# Designing an antibody against a STAS domain

The target is a STAS domain-containing protein from Alphaproteobacteria.

Target sequence: MTVRLVDGVTIVLEGQCEIDDADPLLRHLLAAPHATVDWRLCQGAHTAIIQILLASKAVVHGLPDSIFLQRNVAPLVKKAQD

Starting antibody Fv, numbered sequentially along each chain: VH: EVQLVQSGRGLVRPGGSLRLSCAASGFTSSISLMSWVRQGPGMGLEWVSTINLLLSNTYYVDSVKGRFTISRDNSKDTLFLHMTSLRAEDTAVYYCAKLELRSPERVIYTSWGQGTLVTVSS VL: DIVMTQSPSTLSASVGDRVTITCRASQSDYGFYAWYQQKPGKAPKLLMYKSGNSQTGVPSRFSGSGSGTEFTLTISSLQTDDFATYYCQKLSSARWTFGPGTKVEIK

The two are predicted to dock like this:
């Protein structure tokens, strides 16, 4: 799976997270509001995924497995979680 | 605090149509779902429909698919339920509800409207 | 589809009694679940979500526990204000699945 809730405490983003992954991500955040998002295996993310991370102020773990996401998205997501 | 104010009661014949509205005030941009939940006379709560406010994805209970449409106003925090091909079994009090993940504390909060009585009868 | 059951369907108790309501889901998952209180003529009110997390303003006599497929709501010392119907709810596949409700009547 590209988006999984593990042990009720960690949401894992893996591979190419597409538009269809946005709803599962949102539901996991509602089910586990304090879950950390581990995106170290995330190779790509649709804009909707990024919007959810920004809007929820999710706490992310690590850096994504994508130079584009590391350079252009991670600074925004980490700043928003403040 | 978010307040949800619903449209007034509706009386309609079988096969008819009706649009319910639910206006949110005090709304802020956050992760949220808005839903319609109905309760027939002397009955329990039955989920009808949900819209994800960020993504605009919609979901329906099987018994209303193809007859009911959930939507929202682009410029206002107003939720709609457009009902067509109404049946006697659709008679209920219809509540709108909002479930939010409020950040940065990440606390779940819910708000409910006052309810709208819809009566489908000949 | 997830089917929710509640027991008992009706419960008569006295002020001061300890009351326990049980909800069972047909499937286990990590989905959102909650307890609601509804008084006649009023909209439901969220008491708590997930195992044991009370909402702000909910009296401490209300507590919840459980995981997987079984969840409980306990009122440690029933008060007259607690006369209501209680619903459990599960959100696991984009739908809000409610239990059939438990009516708490005061003797």
């Amino acid at each position: 799976m590209t988006v999984r809730l593990v042990d009720g405490v960690t949401i894992v983003l893996e591979g190419q997270c597409e538009i269809d992954d946005a709803d599962p991500l949102l539901r996991h955040l509602l089910a586990a509001p304090h879950a950390t998002v581990d995106w170290r295996l995330c190779q790509g993310a649709h804009t909707a995924i990024i919007q959810i991370l920004l809007a929820s102020k999710a706490v992310v773990h690590g850096l994504p497995d994508s130079i584009f996401l590391q350079r252009n998205v991670a600074p925004l997501v980490k700043k928003a979680q403040d | 605090e978010v307040q949800l104010v619903q449209s007034g009661r509706g009386l309609v014949r079988p096969g008819g149509s009706l649009r319910l509205s639910c206006a949110a005030s005090g709304f802020t941009s956050s992760i949220s779902l808005m839903s319609w939940v109905r309760q027939g006379p002397g009955m329990g709560l039955e989920w009808v429909s949900t819209i994800n406010l960020l993504l605009s994805n919609t979901y329906y209970v099987d018994s209303v698919k193809g007859r009911f449409t959930i939507s929202r106003d682009n410029s206002k925090d107003t939720l709609f339920l457009h009902m067509t091909s109404l049946r006697a079994e659709d008679t209920a009090v219809y509540y709108c509800a909002k479930l939010e993940l409020r950040s940065p504390e990440r606390v779940i909060y819910t708000s409910w409207g006052q309810g709208t009585l819809v009566t489908v009868s000949s | 589809d997830i089917v929710m059951t509640q027991s008992p369907s009706t419960l008569s108790a006295s002020v001061g009694d300890r009351v326990t309501i049980t909800c069972r889901a047909s499937q286990s998952d990590y989905g959102f679940y909650a307890w609601y209180q509804q008084k006649p003529g009023k909209a439901p009110k969220l008491l708590m979500y997930k195992s044991g997390n009370s909402q702000t303003g909910v009296p401490s006599r209300f507590s919840g526990s459980g995981s997987g497929t079984e969840f409980t709501l306990t009122i440690s010392s029933l008060q007259t204000d607690d006369f209501a119907t209680y619903y459990c709810q599960k959100l696991s596949s984009a739908r809000w699945t409610f239990g059939p409700g438990t009516k708490v009547e005061i003797k």

All structures and binding effects here are computational predictions rather than laboratory measurements.

1. Heavy-chain I31, in CDR-H1, rests against L26, I52, A55 and S56 on the target's helices. What does I31→A do to affinity? It greatly reduces predicted affinity, and the change is dropped. The complex has no reliable modelled arrangement. Alanine's single methyl group is probably too small to fill this largely nonpolar patch.

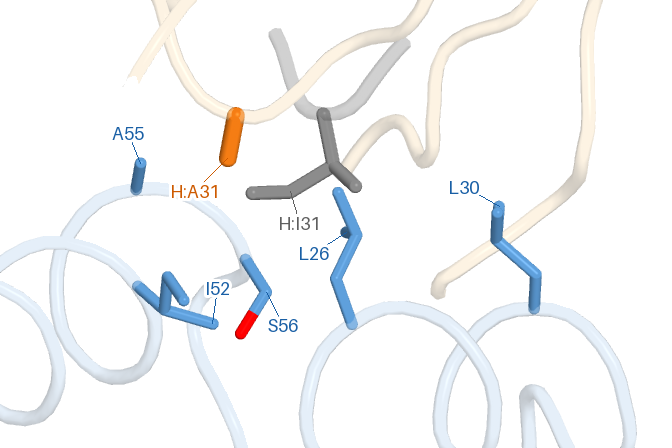
Heavy-chain I31→A beside target L26, I52, A55 and S56, with the old side chain gray, the new one orange and the target blue. Throughout, dashed lines are the polar contacts of just the one model drawn; the text follows the consensus of the predictions, so the two can differ.

2. Heavy-chain L54, in CDR-H2, lies against target I52. Does L54→V strengthen the antibody's hold? No, predicted binding gets weaker, so leucine stays. The antibody's placement becomes uncertain. Valine is also hydrophobic, but it is shorter and may not reach the target's isoleucine.

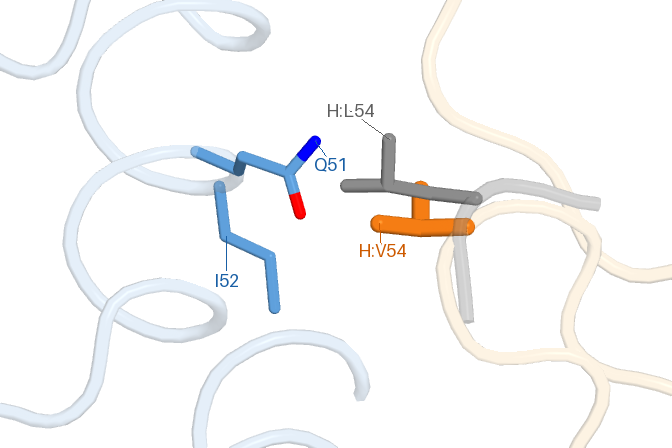
Heavy-chain L54→V near target Q51 and I52.

3. This design pairs heavy-chain I31→H, at the nonpolar patch, with light-chain A94→E, where alanine grazes target R27. Do the changes compromise binding relative to the parent sequence? Yes, severely in the prediction, and neither is kept. No dependable complex emerges. A polar ring may suit the patch poorly, though the glutamate could share the blame.

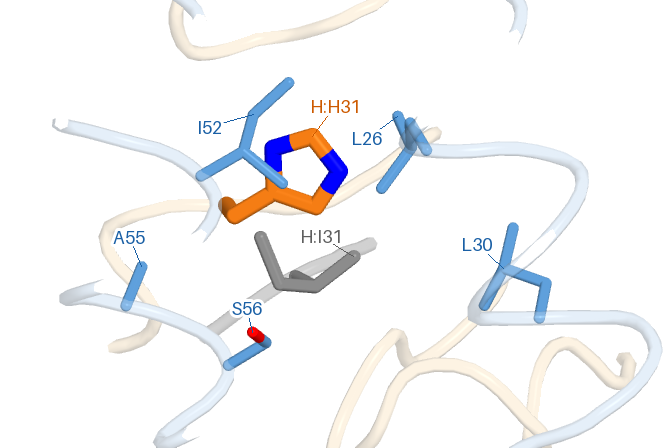
Heavy-chain I31→H beside target L26, I52, A55 and S56.

4. Heavy-chain N57 only brushes target D23, while heavy-chain I108, in CDR-H3, sits against target L30 and P33. What happens with N57→T and I108→L together? Predicted binding decreases sharply, and the parent sequence stands. The docking is too uncertain to read. Leucine matches isoleucine in size but branches differently, which may spoil a close fit, although the two changes cannot be separated.

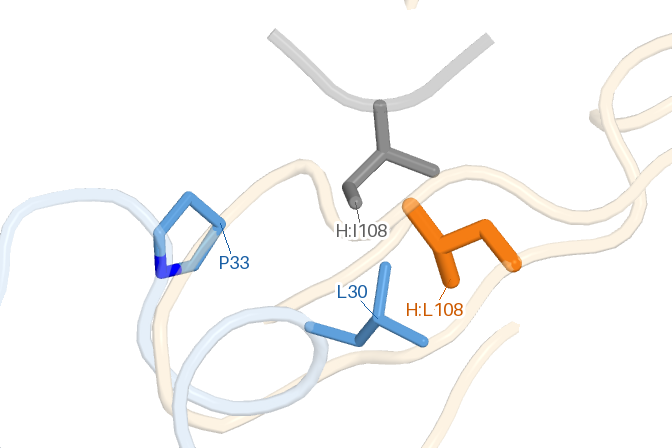
Heavy-chain I108→L near target L30 and P33.

5. Heavy-chain R106 hydrogen-bonds to the backbone of target P33, H34 and K57 and leans on the first two. Light-chain F32 covers target A31. With R106→N and F32→N, does the antibody bind less or more avidly? Far less avidly, by prediction, so both are discarded. No convincing binding arrangement is found. Asparagine has neither arginine's reach nor phenylalanine's nonpolar face, and either loss could matter.

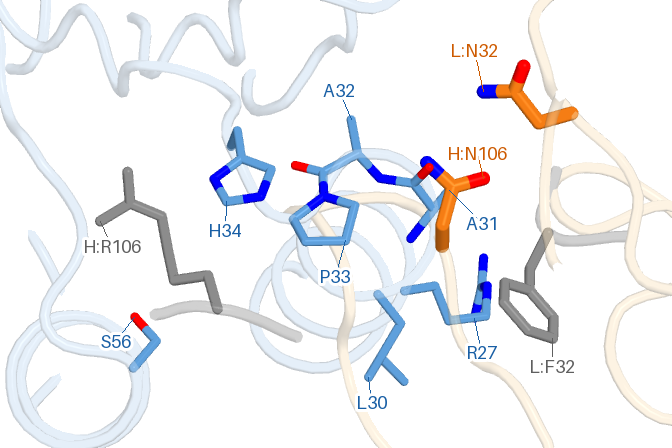
Heavy-chain R106→N and light-chain F32→N, with target A31, P33, H34 and S56.

6. Heavy-chain I108, next to target L30 and P33, now changes alone. After I108→W, does the antibody attach better? No, it is predicted to attach much less well, and isoleucine remains. The model cannot place the antibody with confidence. Tryptophan's double ring is probably too bulky for this space, so being hydrophobic is not enough.

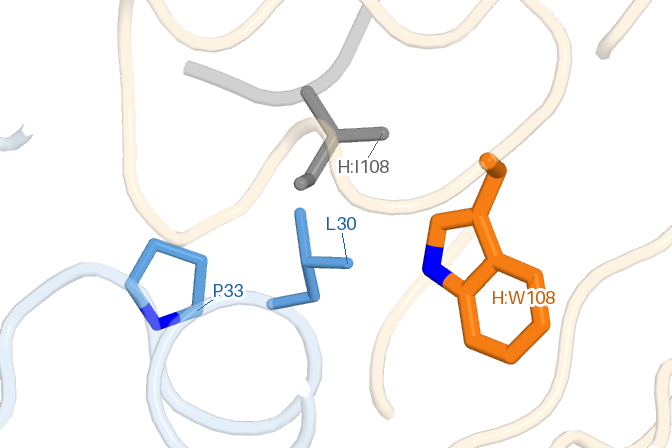
Heavy-chain I108→W near target L30 and P33.

7. Heavy-chain L99 touches target L30, and light-chain Y30 lies across target L5 and G8. What do L99→I and Y30→L do to affinity? They leave predicted affinity about the same, and the parent sequence is retained. Heavy-chain I99 has no consistent contact and light-chain L30 keeps only target L5, while heavy-chain L54 picks up target Q51. The lost contacts may be minor or offset by the new one.

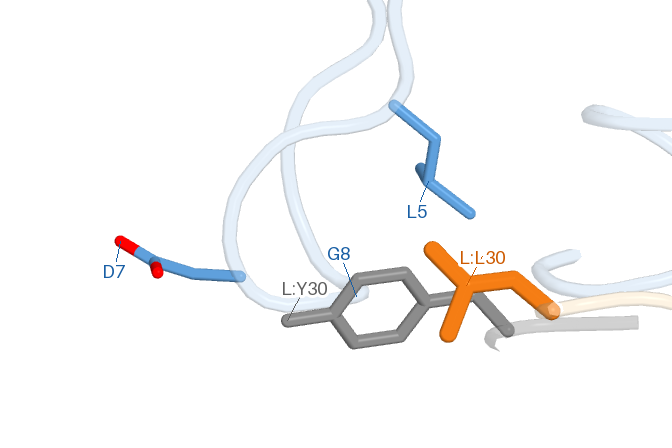
Light-chain Y30→L beside target L5, D7 and G8.

8. Heavy-chain S103, in CDR-H3, hydrogen-bonds to the backbone of target S56 and touches target K57, where a helix gives way to a loop. Does S103→I strengthen the hold? Yes, it strengthens predicted binding, and this design becomes the parent sequence. Isoleucine nestles against both residues, and heavy-chain R106 gains a hydrogen bond to the S56 backbone. The likely benefit is more nonpolar contact, perhaps with lysine's hydrocarbon stem, while arginine supplies the bond that serine gave up.

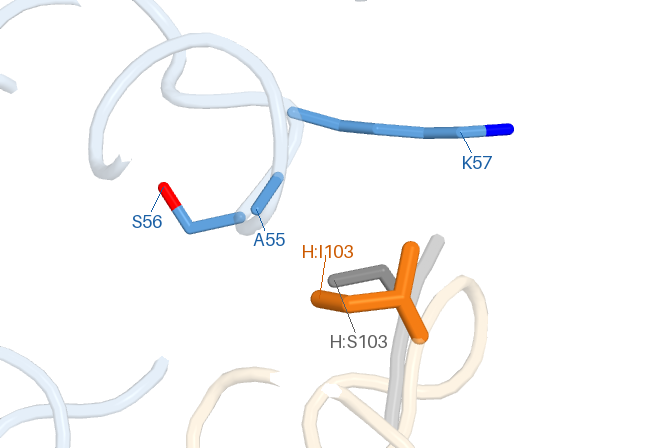
Heavy-chain S103→I beside target A55, S56 and K57.

9. Next come heavy-chain I108→V, at the contact with target L30 and P33, and light-chain G31→D, where glycine just skims target A31. Do they compromise binding? Yes, the predicted loss is large, and both are set aside. The complex is poorly defined. Valine may leave a gap, or aspartate may bring unwelcome charge and bulk near the target's alanine.

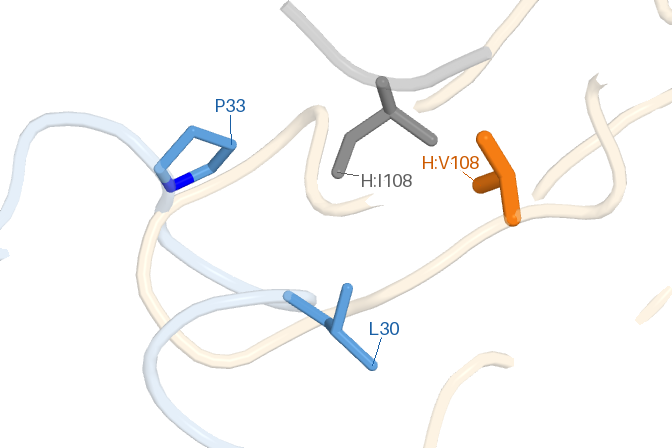
Heavy-chain I108→V near target L30 and P33.

10. Light-chain F32 covers target A31, and light-chain S93 makes glancing contact with target R27. What happens with F32→W and S93→P? Computed binding falls steeply, so the parent sequence is unchanged. There is no trustworthy structure to inspect. The larger ring could crowd the target, or proline could distort CDR-L3.

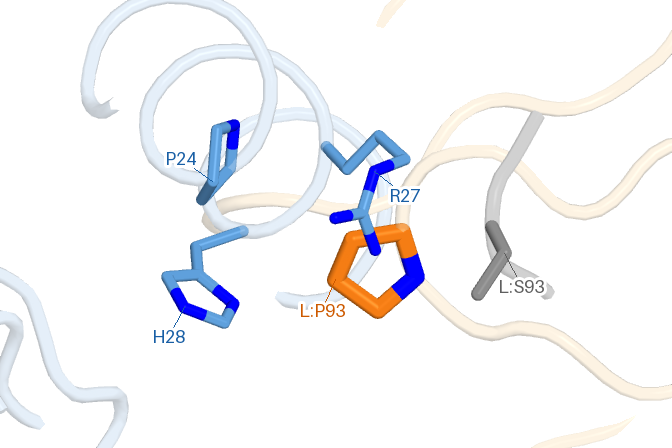
Light-chain S93→P near target P24, R27 and H28.

11. Heavy-chain I103 presses on target S56 and K57, and heavy-chain R106 bonds to the backbone of target P33, H34, S56 and K57. Does a design with I103→N and R106→W bind less or more avidly? Much less avidly in the prediction, and neither change survives. Its position on the target is unresolved. Asparagine gives up nonpolar surface and tryptophan cannot reproduce arginine's fan of hydrogen bonds, so both are plausible causes.

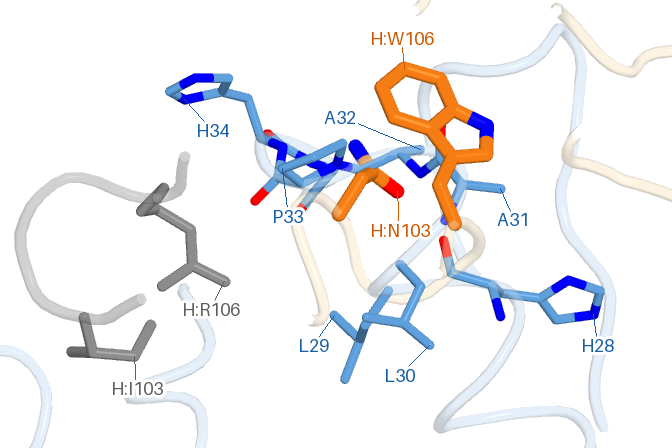
Heavy-chain I103→N and R106→W, with target L29, L30, P33 and H34.

12. Light-chain S92, in CDR-L3, has no lasting contact with the target. After S92→D, does the antibody attach better? No, modelled attachment is far poorer, and serine stays. No clear binding mode remains. The contacts do not explain this, though the added charge might disturb the loop.

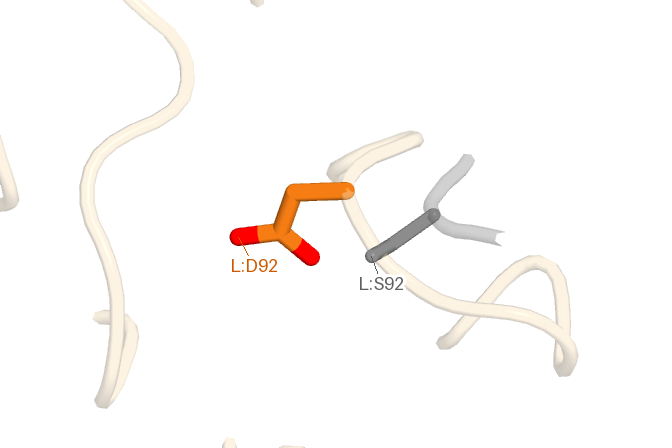
Light-chain S92→D, with no target residue close enough to draw.

13. In the parent sequence, heavy-chain I31 meets target I52, A55 and S56, and light-chain F32 meets target A31. What do I31→L and F32→S do to affinity? They cut predicted affinity sharply and are not adopted. The antibody again lacks a reliable placement. Leucine preserves size and nonpolar character whereas serine removes a whole ring, so suspicion leans toward the light-chain change.

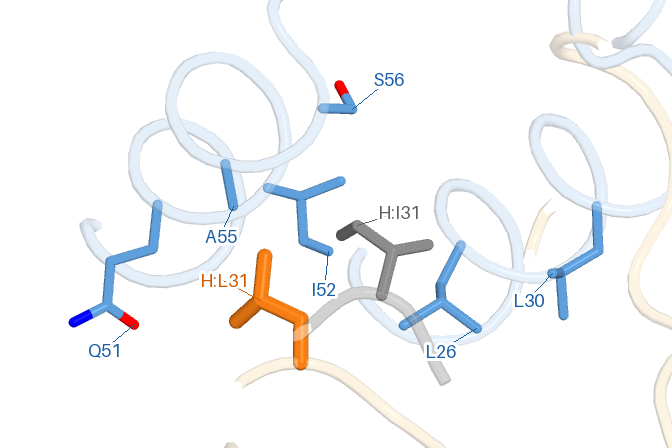
Heavy-chain I31→L beside target L26, I52, A55 and S56.

14. Heavy-chain I31→L, at the same patch, now comes with light-chain N53→I, a CDR-L2 position with no regular target contact. Does this pair strengthen the hold? Yes, predicted binding improves, and both changes enter the parent sequence. Heavy-chain L31 keeps target A55 and S56 and trades target I52 for L26, while light-chain I53 stays off the target. Heavy-chain Y59 and L99 gain packing on target D23 and L30, respectively, and light-chain L91 reaches target R27. The antibody may be settling more snugly, but neither change can take sole credit. Leucine is evidently tolerated here, which further implicates F32→S in design 13.

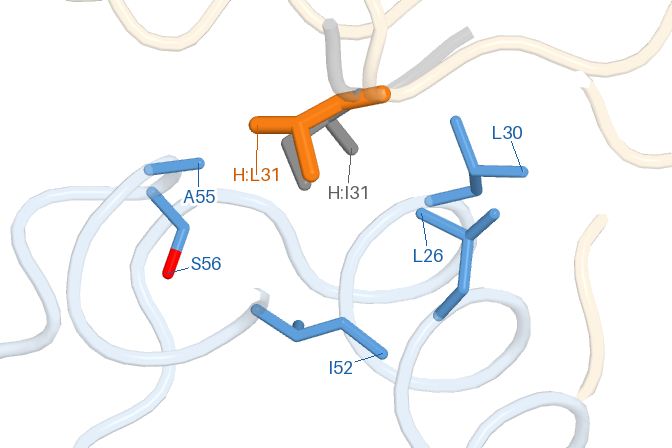
Heavy-chain I31→L among target L26, L30, I52, A55 and S56.

15. Heavy-chain I108 spans target L30 and P33, while light-chain S54 makes no stable contact. Do I108→L and S54→L compromise binding? Yes, the predicted drop is large, and both are rejected. Heavy-chain L108 keeps target L30 but loses P33, and light-chain L54 gains nothing. Heavy-chain L99 also loses target L30, and light-chain Y30 loses target L5 and G8. Altered branching at heavy-chain 108 may shift the whole fit, consistent with design 4, though leucine is never tested there alone.

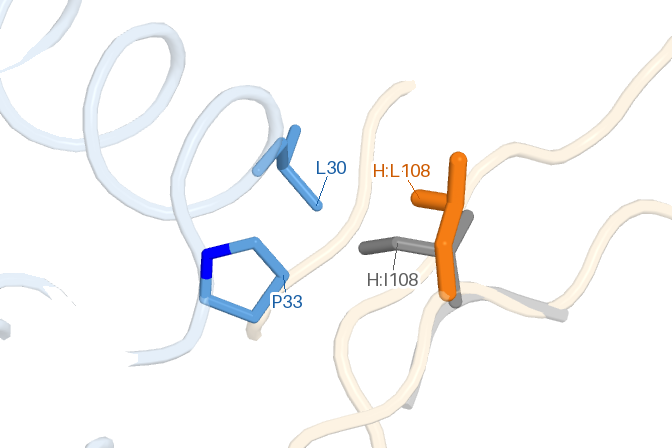
Heavy-chain I108→L near target L30 and P33.

16. Neither heavy-chain P104, in CDR-H3, nor light-chain S51, in CDR-L2, steadily touches the target. What happens with P104→A and S51→A? Predicted binding decreases greatly, and the parent sequence stands. Neither alanine engages the target, so direct contacts offer no explanation. Proline may help hold the loop that presents heavy-chain I103 and R106, but the light-chain change could also contribute.

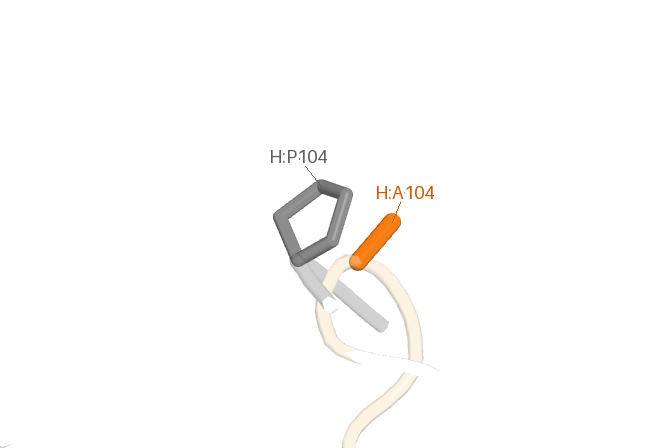
Heavy-chain P104→A, with no target residue close enough to draw.

The best overall is design 14, which carries heavy-chain I31→L and S103→I and light-chain N53→I. It is predicted to bind far better than the starting antibody, with moderate confidence in the modelled interface.

Final sequence: VH: EVQLVQSGRGLVRPGGSLRLSCAASGFTSSLSLMSWVRQGPGMGLEWVSTINLLLSNTYYVDSVKGRFTISRDNSKDTLFLHMTSLRAEDTAVYYCAKLELRIPERVIYTSWGQGTLVTVSS VL: DIVMTQSPSTLSASVGDRVTITCRASQSDYGFYAWYQQKPGKAPKLLMYKSGISQTGVPSRFSGSGSGTEFTLTISSLQTDDFATYYCQKLSSARWTFGPGTKVEIK

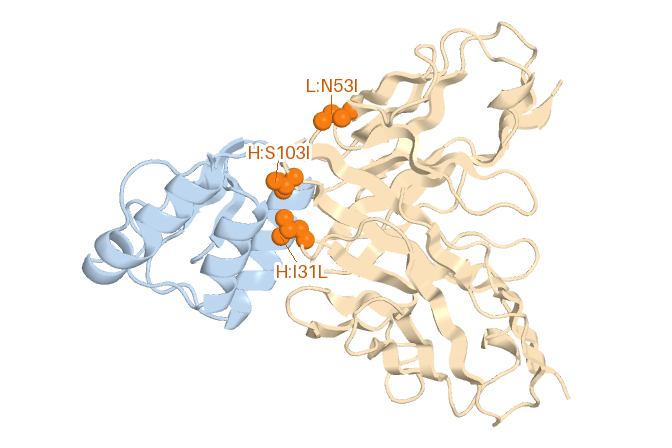
The final complex, with the target pale blue, the antibody pale orange and the side chains that differ from the start as orange spheres.

For this target, the predictions favor well-fitted aliphatic side chains on its helices and neighboring loops. That means leucine or isoleucine at heavy-chain 31 against target L26, A55 and S56, and leucine at heavy-chain 54 against target I52. Isoleucine is favored at heavy-chain 103 against target S56 and K57, and at heavy-chain 108 against target L30 and P33.

The modelled polar anchors are heavy-chain R106, which reaches the backbone of two target loops, and heavy-chain N52 and Y59, which hydrogen-bond to target D23 but were never varied. Heavy-chain R106 and light-chain F32, over target A31, look worth keeping, although each is replaced only in paired changes. Heavy-chain 99 and light-chain 30 appear more forgiving.

The predictions argue against shrinking heavy-chain 31 or 54, enlarging or reshaping heavy-chain 108, and placing aspartate at light-chain 92. They also favor caution with loop residues such as heavy-chain P104, since a position can matter without touching the target.